A binder for this site has to hold a surface made mostly of loops, where glycines and serines lie among a few aliphatic side chains and several carboxylates. The chemical problem is to cover the nonpolar patches while leaving nearby charged and polar groups with suitable partners. The target was a pentapeptide repeat-containing protein from Caulobacteraceae, possibly a single domain of it, and the binder was a 120-residue nanobody. Every structure and binding effect described here was predicted by computation rather than measured.

Target sequence: MSGNAAPSAARRRIDQQELDAICARHDRLWQAKPGGARAVFAWLDLSGLSLVGRNLADADFAAANLIGADLSGAKLDNATFFGADMQDVLLVEAKQRNDT

Starting nanobody: QVQLVESGGGLVQAGGSLRLSCAASGSISGLNSMGWYRQAPGKQREVVATSHNNGYTYYADSVKGRFTISRDNDKNTVDLQMNNLKPEDTADYYCRARERLSTGSWEEYWGQGTQVTVSS

Residues are numbered sequentially along each chain, not by an antibody scheme. Mutations always refer to the nanobody, whose variable loops are called CDR1, CDR2 and CDR3. Each candidate was made from, and compared with, the parent sequence, meaning the best design up to that point.

## Candidate 1: R96N

R96N, in CDR3, weakened predicted binding. The binder's Arg96 had formed a salt bridge with target Asp70 and rested against target Leu90. Asparagine is shorter and neutral, so it probably could not replace that charge pairing. The candidate could not be placed reliably on the target, leaving its own contacts unknown.

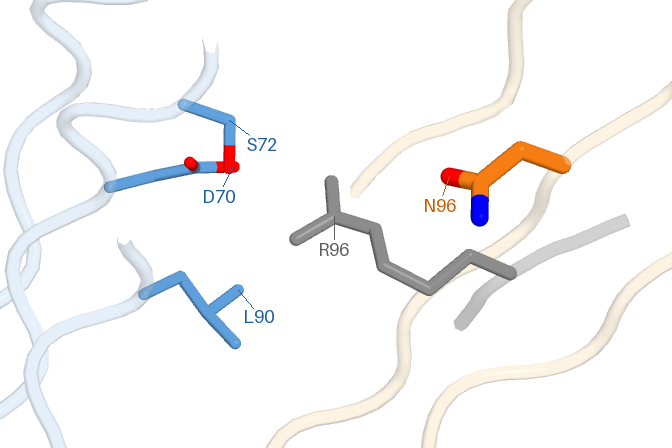
R96N near target Asp70, Ser72 and Leu90, with the old side chain in gray, the new one in orange and target residues in blue. The close-ups each come from a single predicted structure, whose polar contacts are dashed; a bond that most other predictions lack is treated as absent in the text.

## Candidate 2: Y56S

The CDR2 mutation Y56S ranked far lower. Tyr56 had lain against target Gln16 and Ser50 and hydrogen-bonded to the backbone of target Val52. No dependable complex emerged with serine, which keeps a hydroxyl but has little reach or surface. In this parent sequence, the tyrosine's contacts apparently mattered.

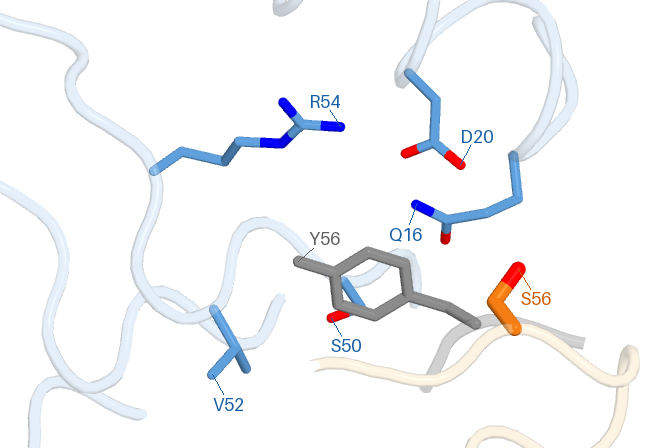
Y56S with target Gln16, Asp20, Ser50, Val52 and Arg54.

## Candidate 3: R98I

R98I, in CDR3, was computed to be strongly unfavorable. Arg98 had hydrogen-bonded to the backbone of target Gly68 and Asp88 while touching target Leu90. The new binding geometry was uncertain, but an isoleucine side chain cannot donate hydrogen bonds, which may have left those backbone groups poorly satisfied.

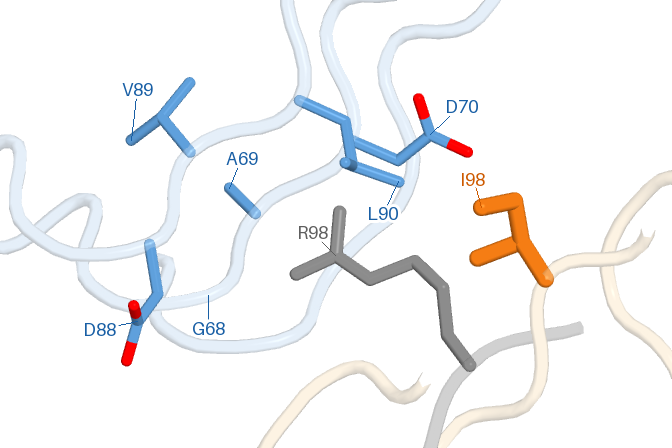
R98I with target Gly68, Asp70, Asp88 and Leu90.

## Candidate 4: Y58D

With Y58D in CDR2, predicted binding was much weaker. The ring of Tyr58 had covered target Val52 and Gly53. Glycine leaves its backbone accessible to a flat ring, whereas a small carboxylate covers little and is costly to remove from water. That mismatch may explain why the model found no convincing arrangement.

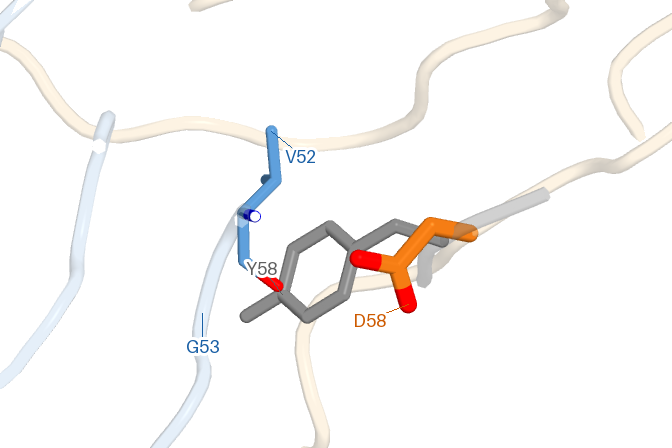
Y58D, laid onto the parent's pose, with target Val52 and Gly53.

## Candidate 5: H52S+Y56F+R98K

H52S+Y56F+R98K ranked far below the parent sequence. The binder's His52, in CDR2, had touched target Ser50, and serine offered less surface. Phenylalanine lacked the hydroxyl with which Tyr56 could bond to the target backbone, and lysine kept the charge of Arg98 without its branched array of donors. The complex was poorly defined, and the loss could not be assigned to any one mutation.

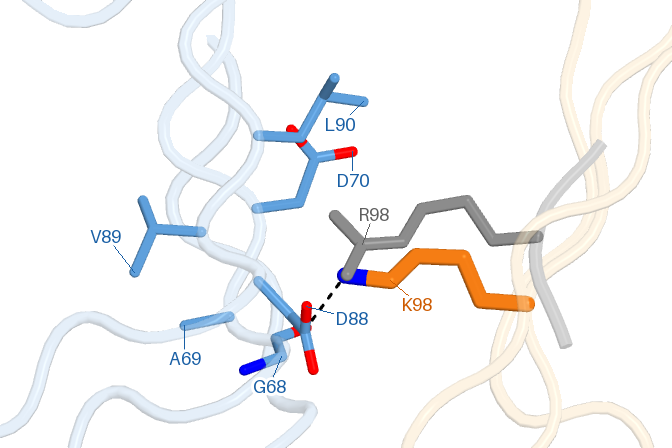
R98K with target Gly68, Asp70, Asp88 and Leu90.

## Candidate 6: S105R

S105R, in CDR3, strengthened predicted binding. Ser105 had only grazed target Asp88, whereas arginine formed a salt bridge with it and lay along target Gln87. A long, positive side chain seemed well suited to a carboxylate at the limit of serine's reach. This candidate became the parent sequence.

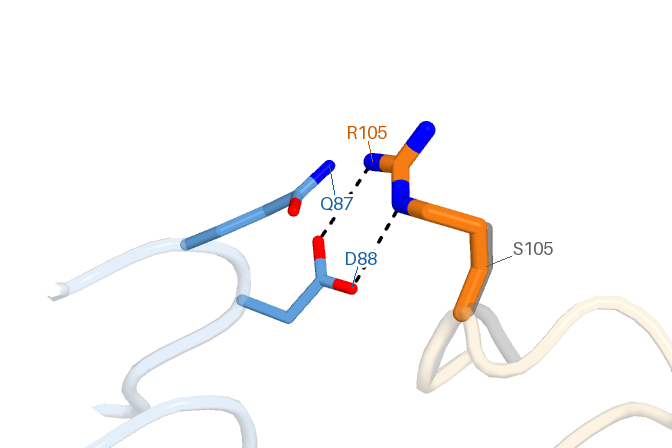
S105R with target Gln87 and Asp88.

## Candidate 7: R105Y

R105Y was computed to be unfavorable. Tyrosine kept the contact with target Gln87 but lost the salt bridge to target Asp88. The comparison suggested that arginine's advantage came from its charge pairing more than from its bulk.

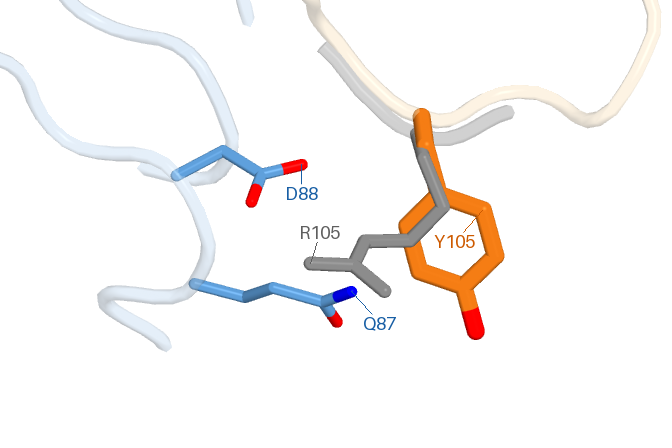
R105Y with target Gln87 and Asp88.

## Candidate 8: N54D+Y56L+Y58E+R98N

Predicted binding fell sharply with N54D+Y56L+Y58E+R98N. In CDR2, Asn54 had hydrogen-bonded to target Gln16, while Tyr56 and Tyr58 had covered the stretch around target Val52. The mutations removed both rings and the backbone-binding Arg98, and added negative charge opposite an already acidic site. Any of these changes could have contributed, and no trustworthy structure was available to distinguish them.

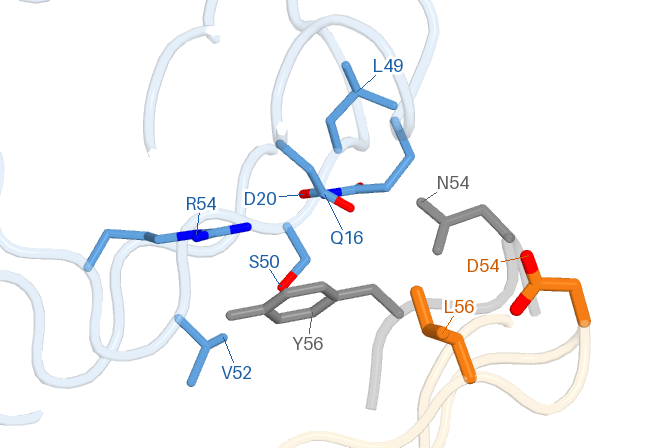
Y56L and N54D, laid onto the parent's pose, with target Gln16, Asp20, Ser50, Val52 and Arg54.

## Candidate 9: R98P

R98P ranked much lower. Proline could not reproduce the hydrogen bonds from Arg98 to the backbone of target Gly68 and Asp88. Its ring also restricts the main chain and may have distorted CDR3, although the modelled complex was too uncertain to show this.

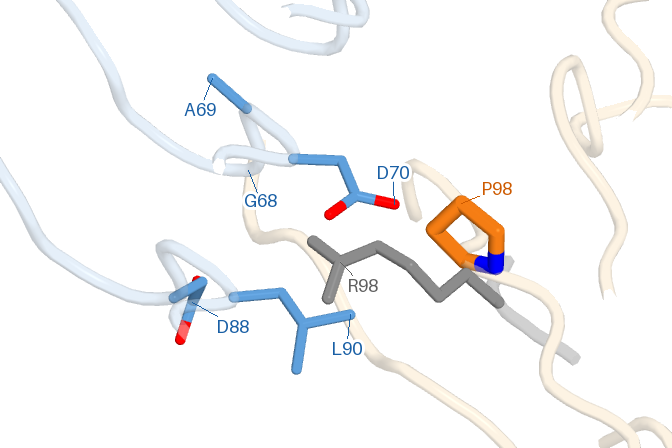
R98P with target Gly68, Asp70, Asp88 and Leu90.

## Candidate 10: Y56V

Y56V made predicted binding much weaker. In this parent sequence, Tyr56 reached target Gln16, Ser50 and Arg54 as well as the backbone of target Val52. Valine is too short to span that surface and has no hydroxyl. As with serine, the binder's position became uncertain, suggesting that this version of the interface relied on the tyrosine.

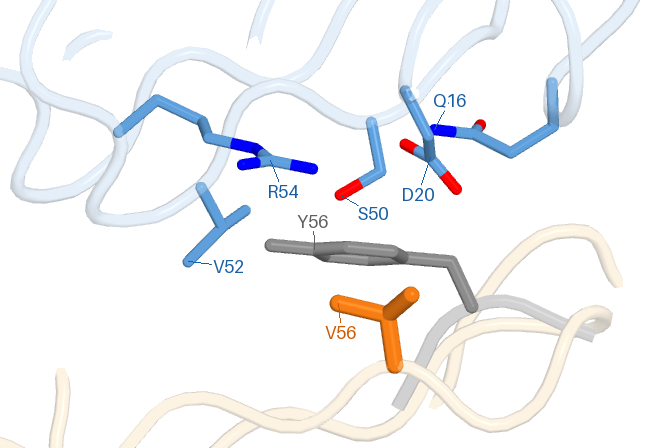
Y56V with target Gln16, Asp20, Ser50, Val52 and Arg54.

## Candidate 11: T50A+Y58M+W106I+E108Y

The combination T50A+Y58M+W106I+E108Y was computed to be highly unfavorable. The binder's Thr50 in CDR2 and Glu108 in CDR3 had only brushed target Val52 and Leu90, respectively. Trp106, in CDR3, had done more, covering target Gly48, Ile67, Gly68 and Asp88 and making a backbone hydrogen bond to that aspartate. Losing the flat rings at both 58 and 106 was a plausible cause, but no mutation was isolated and no reliable complex resulted.

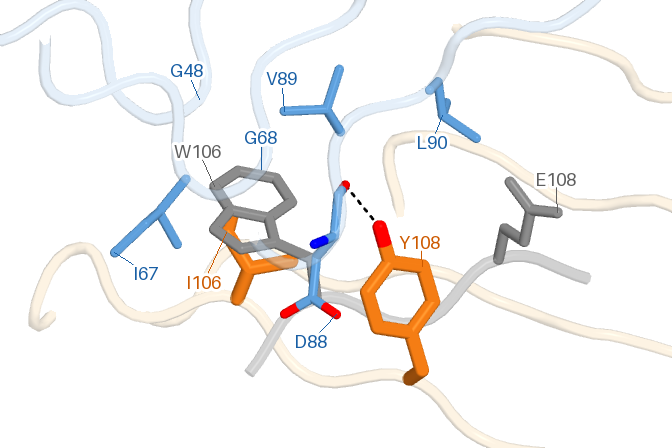
W106I and E108Y with target Gly48, Ile67, Gly68, Asp88 and Leu90.

## Candidate 12: R105N

R105N ranked below the parent sequence. Asparagine made only glancing contact with target Asp88, giving up both the salt bridge and the contact with target Gln87. A new hydrogen bond from the binder's His52 to target Ser50 evidently did not compensate. The result again pointed to length and positive charge at position 105.

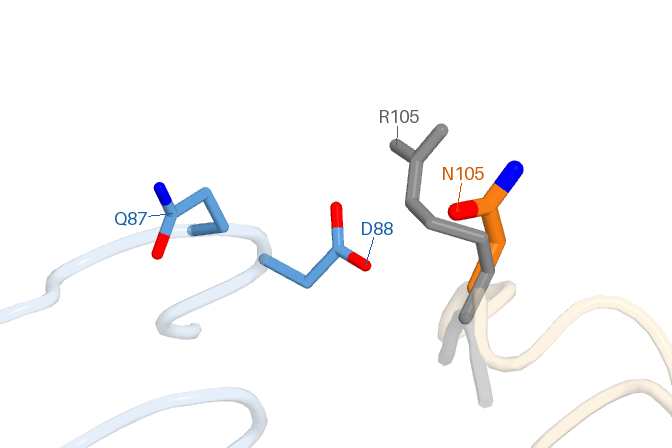
R105N with target Gln87 and Asp88.

## Candidate 13: W106Y

W106Y was computed to be favorable. Tyrosine still covered target Gly48, Ile67 and Gly68 and kept the backbone hydrogen bond to target Asp88, though it lay less closely against that residue. Elsewhere, the binder's Arg105 settled against Asp88 and its Tyr56 reached target Asp20, while its Tyr37 and Arg98 eased away from target Ser72 and Leu90, respectively. The smaller ring may have preserved the flat contact while letting its neighbors adjust. The mutation was carried forward.

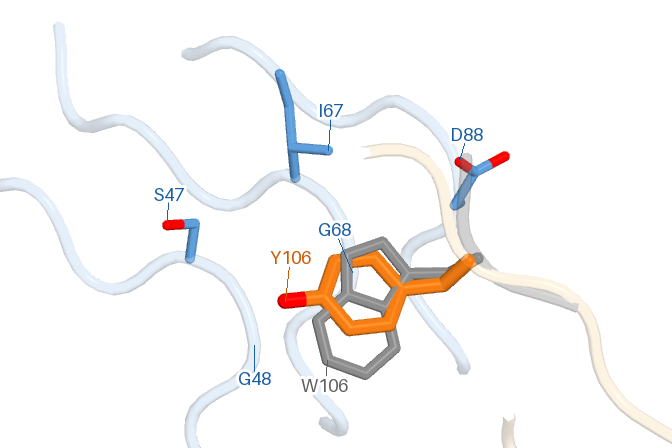
W106Y with target Ser47, Gly48, Ile67, Gly68 and Asp88.

## Candidate 14: N54S+Y56V+R98N

Predicted binding was stronger with N54S+Y56V+R98N. The binder's Ser54 still touched target Gln16 but lacked the asparagine's hydrogen bond. Val56 kept only Gln16 from the tyrosine's broad set of partners, and Asn98 lost the bond to the backbone of target Asp88 and merely skimmed target Gly68. The binder's His52 gained contact with target Leu49, while its Tyr37 lost a hydrogen bond to target Ser72.

These contacts, mostly losses, did not explain the gain. Y56V alone had been strongly unfavorable in an earlier parent sequence, so its effect apparently depended on the accompanying mutations or on Tyr106. All three mutations were retained, with none individually credited.

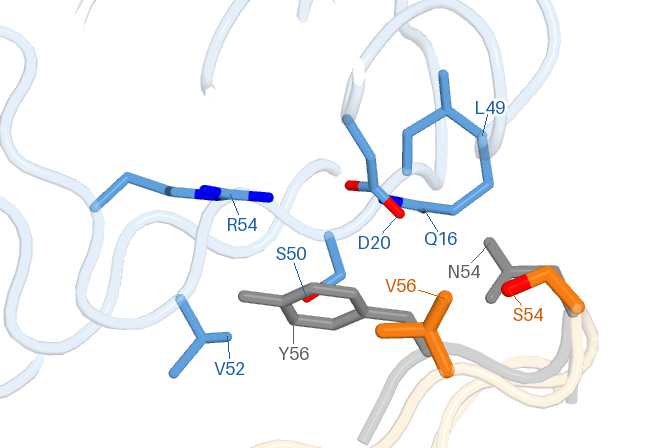
Y56V and N54S with target Gln16, Asp20, Leu49, Ser50, Val52 and Arg54.

## Candidate 15: H52D+V56Y+T103S

H52D+V56Y+T103S ranked far lower. The binder's His52 had by now been hydrogen-bonding to the backbone of target Gly48 and resting against target Leu49 and Ser50. Aspartate normally cannot donate such a bond and would bring charge close to the leucine. However, the restored Tyr56 might also have fitted poorly where valine had touched target Gln16. Thr103, in CDR3, had no persistent contact. The ill-defined complex left the cause unresolved.

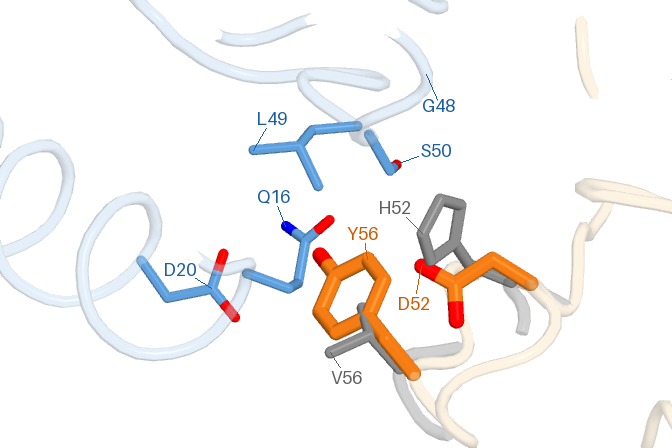
H52D and V56Y, laid onto the parent's pose, with target Gln16, Asp20, Gly48, Leu49 and Ser50.

## Candidate 16: G30N+N53I+E107Q+E108N

G30N+N53I+E107Q+E108N ranked higher. Binder positions 30 in CDR1, 53 in CDR2 and 107 in CDR3 had no lasting target contact before or after. Asn108 lightly touched target Asp88 and Leu90, where glutamate had brushed only the leucine, and the binder's Tyr106 loosened a marginal contact with Asp88. Direct contacts thus explained little. Removing two negative charges may have eased repulsion from the acidic site, though this was not tested separately. The candidate became the new parent sequence.

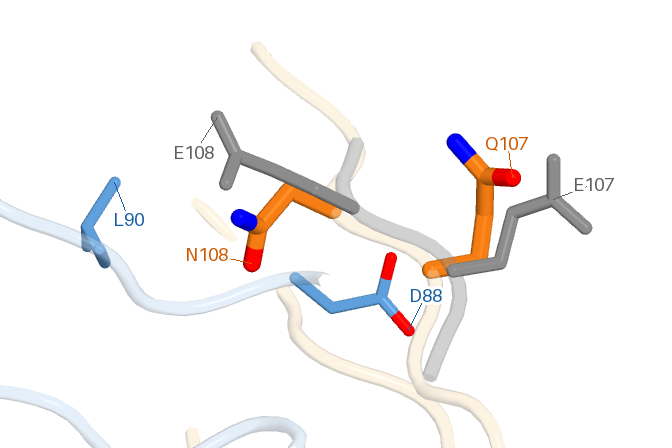
E108N and E107Q with target Asp88 and Leu90.

## Candidate 17: N32Q

N32Q, in CDR1, gave weaker predicted binding. Asn32 had hydrogen-bonded to the backbone of target Gly48, but glutamine made only faint contact there, although the binder's Tyr106 regained contact with target Asp88. Both side chains carry an amide, so the extra methylene probably moved it out of bonding position.

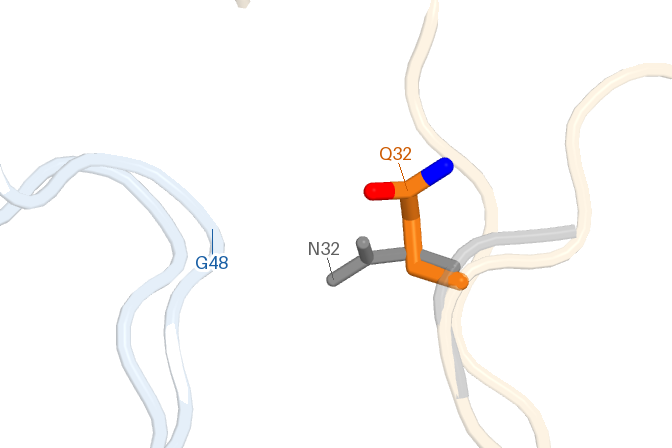
N32Q with target Gly48.

## Candidate 18: Y58F+R105L+Y106N

Y58F+R105L+Y106N was computed to be very unfavorable, and no credible complex was obtained. Leucine could not maintain the salt bridge from Arg105 to target Asp88, and asparagine lacked the ring that had covered target Ser47, Gly48, Ile67 and Gly68. Phenylalanine kept a ring for target Val52 and Gly53, making it the mildest change chemically, but the three effects could not be separated.

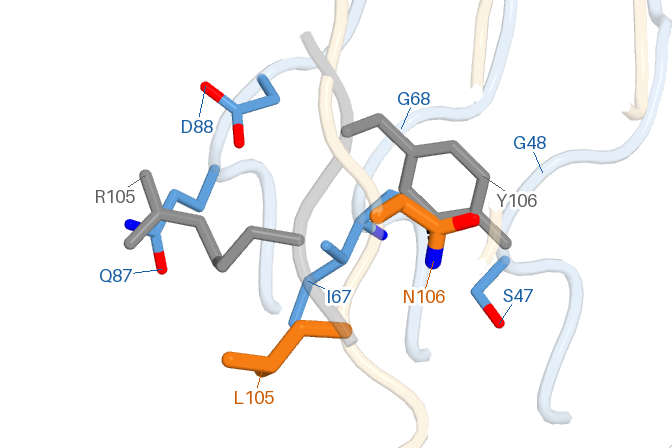
Y106N and R105L with target Ser47, Gly48, Ile67, Gly68, Gln87 and Asp88.

## Candidate 19: S54F

S54F ranked lower than the parent sequence. Phenylalanine kept the serine's contact with target Gln16 and added one with target Leu49, so lost contacts did not account for the result. A bulky, nonpolar ring may have been awkward beside the polar glutamine or may have strained CDR2.

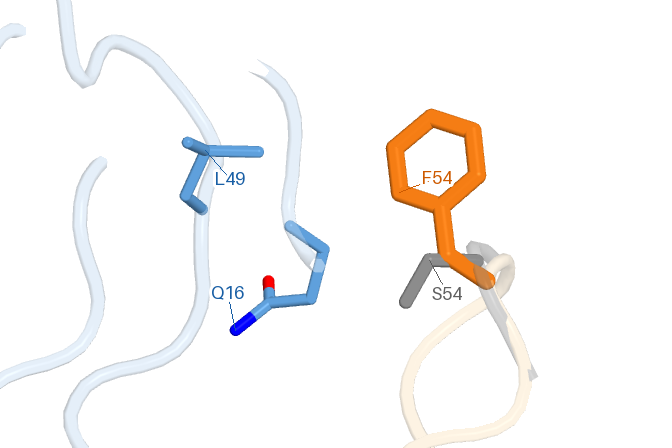
S54F with target Gln16 and Leu49.

## What the target wants from a binder

Candidate 16 was the best design overall, ranking far above the starting nanobody and giving a confidently predicted interface. It carried G30N+N53I+N54S+Y56V+R98N+S105R+W106Y+E107Q+E108N.

Final nanobody: QVQLVESGGGLVQAGGSLRLSCAASGSISNLNSMGWYRQAPGKQREVVATSHISGVTYYADSVKGRFTISRDNDKNTVDLQMNNLKPEDTADYYCRANERLSTGRYQNYWGQGTQVTVSS

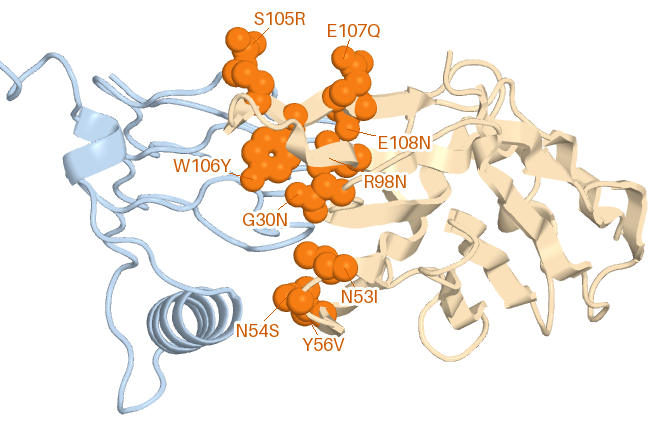
The whole final complex, with the target in pale blue, the binder in pale orange and side chains that differ from the start as orange spheres.

The predictions favor long, positive side chains opposite the target's aspartates: binder Arg96 for Asp70 and binder Arg105 for Asp88. They also favor flat rings over its glycine-containing loops, with binder Tyr58 on Val52 and Gly53, and binder Tyr106, preferred to tryptophan, on Gly48, Ile67 and Gly68. The backbone of target Gly48 appears to suit compact hydrogen-bond donors, supplied by the binder's Asn32 and His52, although only Asn32 was tested alone. The framework residues Tyr37, Arg45, Val47 and Trp110 completed the modelled interface around target Val52, Ser72, Leu90, Val92 and Glu93, but were never varied.

The predictions argue against neutral replacements for Arg96 or Arg105, a longer amide at binder position 32, a bulky ring at 54 and an acid at 58. More tentatively, they favor less negative charge on the binder near this acidic site. Binder positions 56 and 98 call for attention to context: every single replacement there was computed to be strongly unfavorable, yet valine and asparagine were accommodated together alongside Ser54 and Tyr106.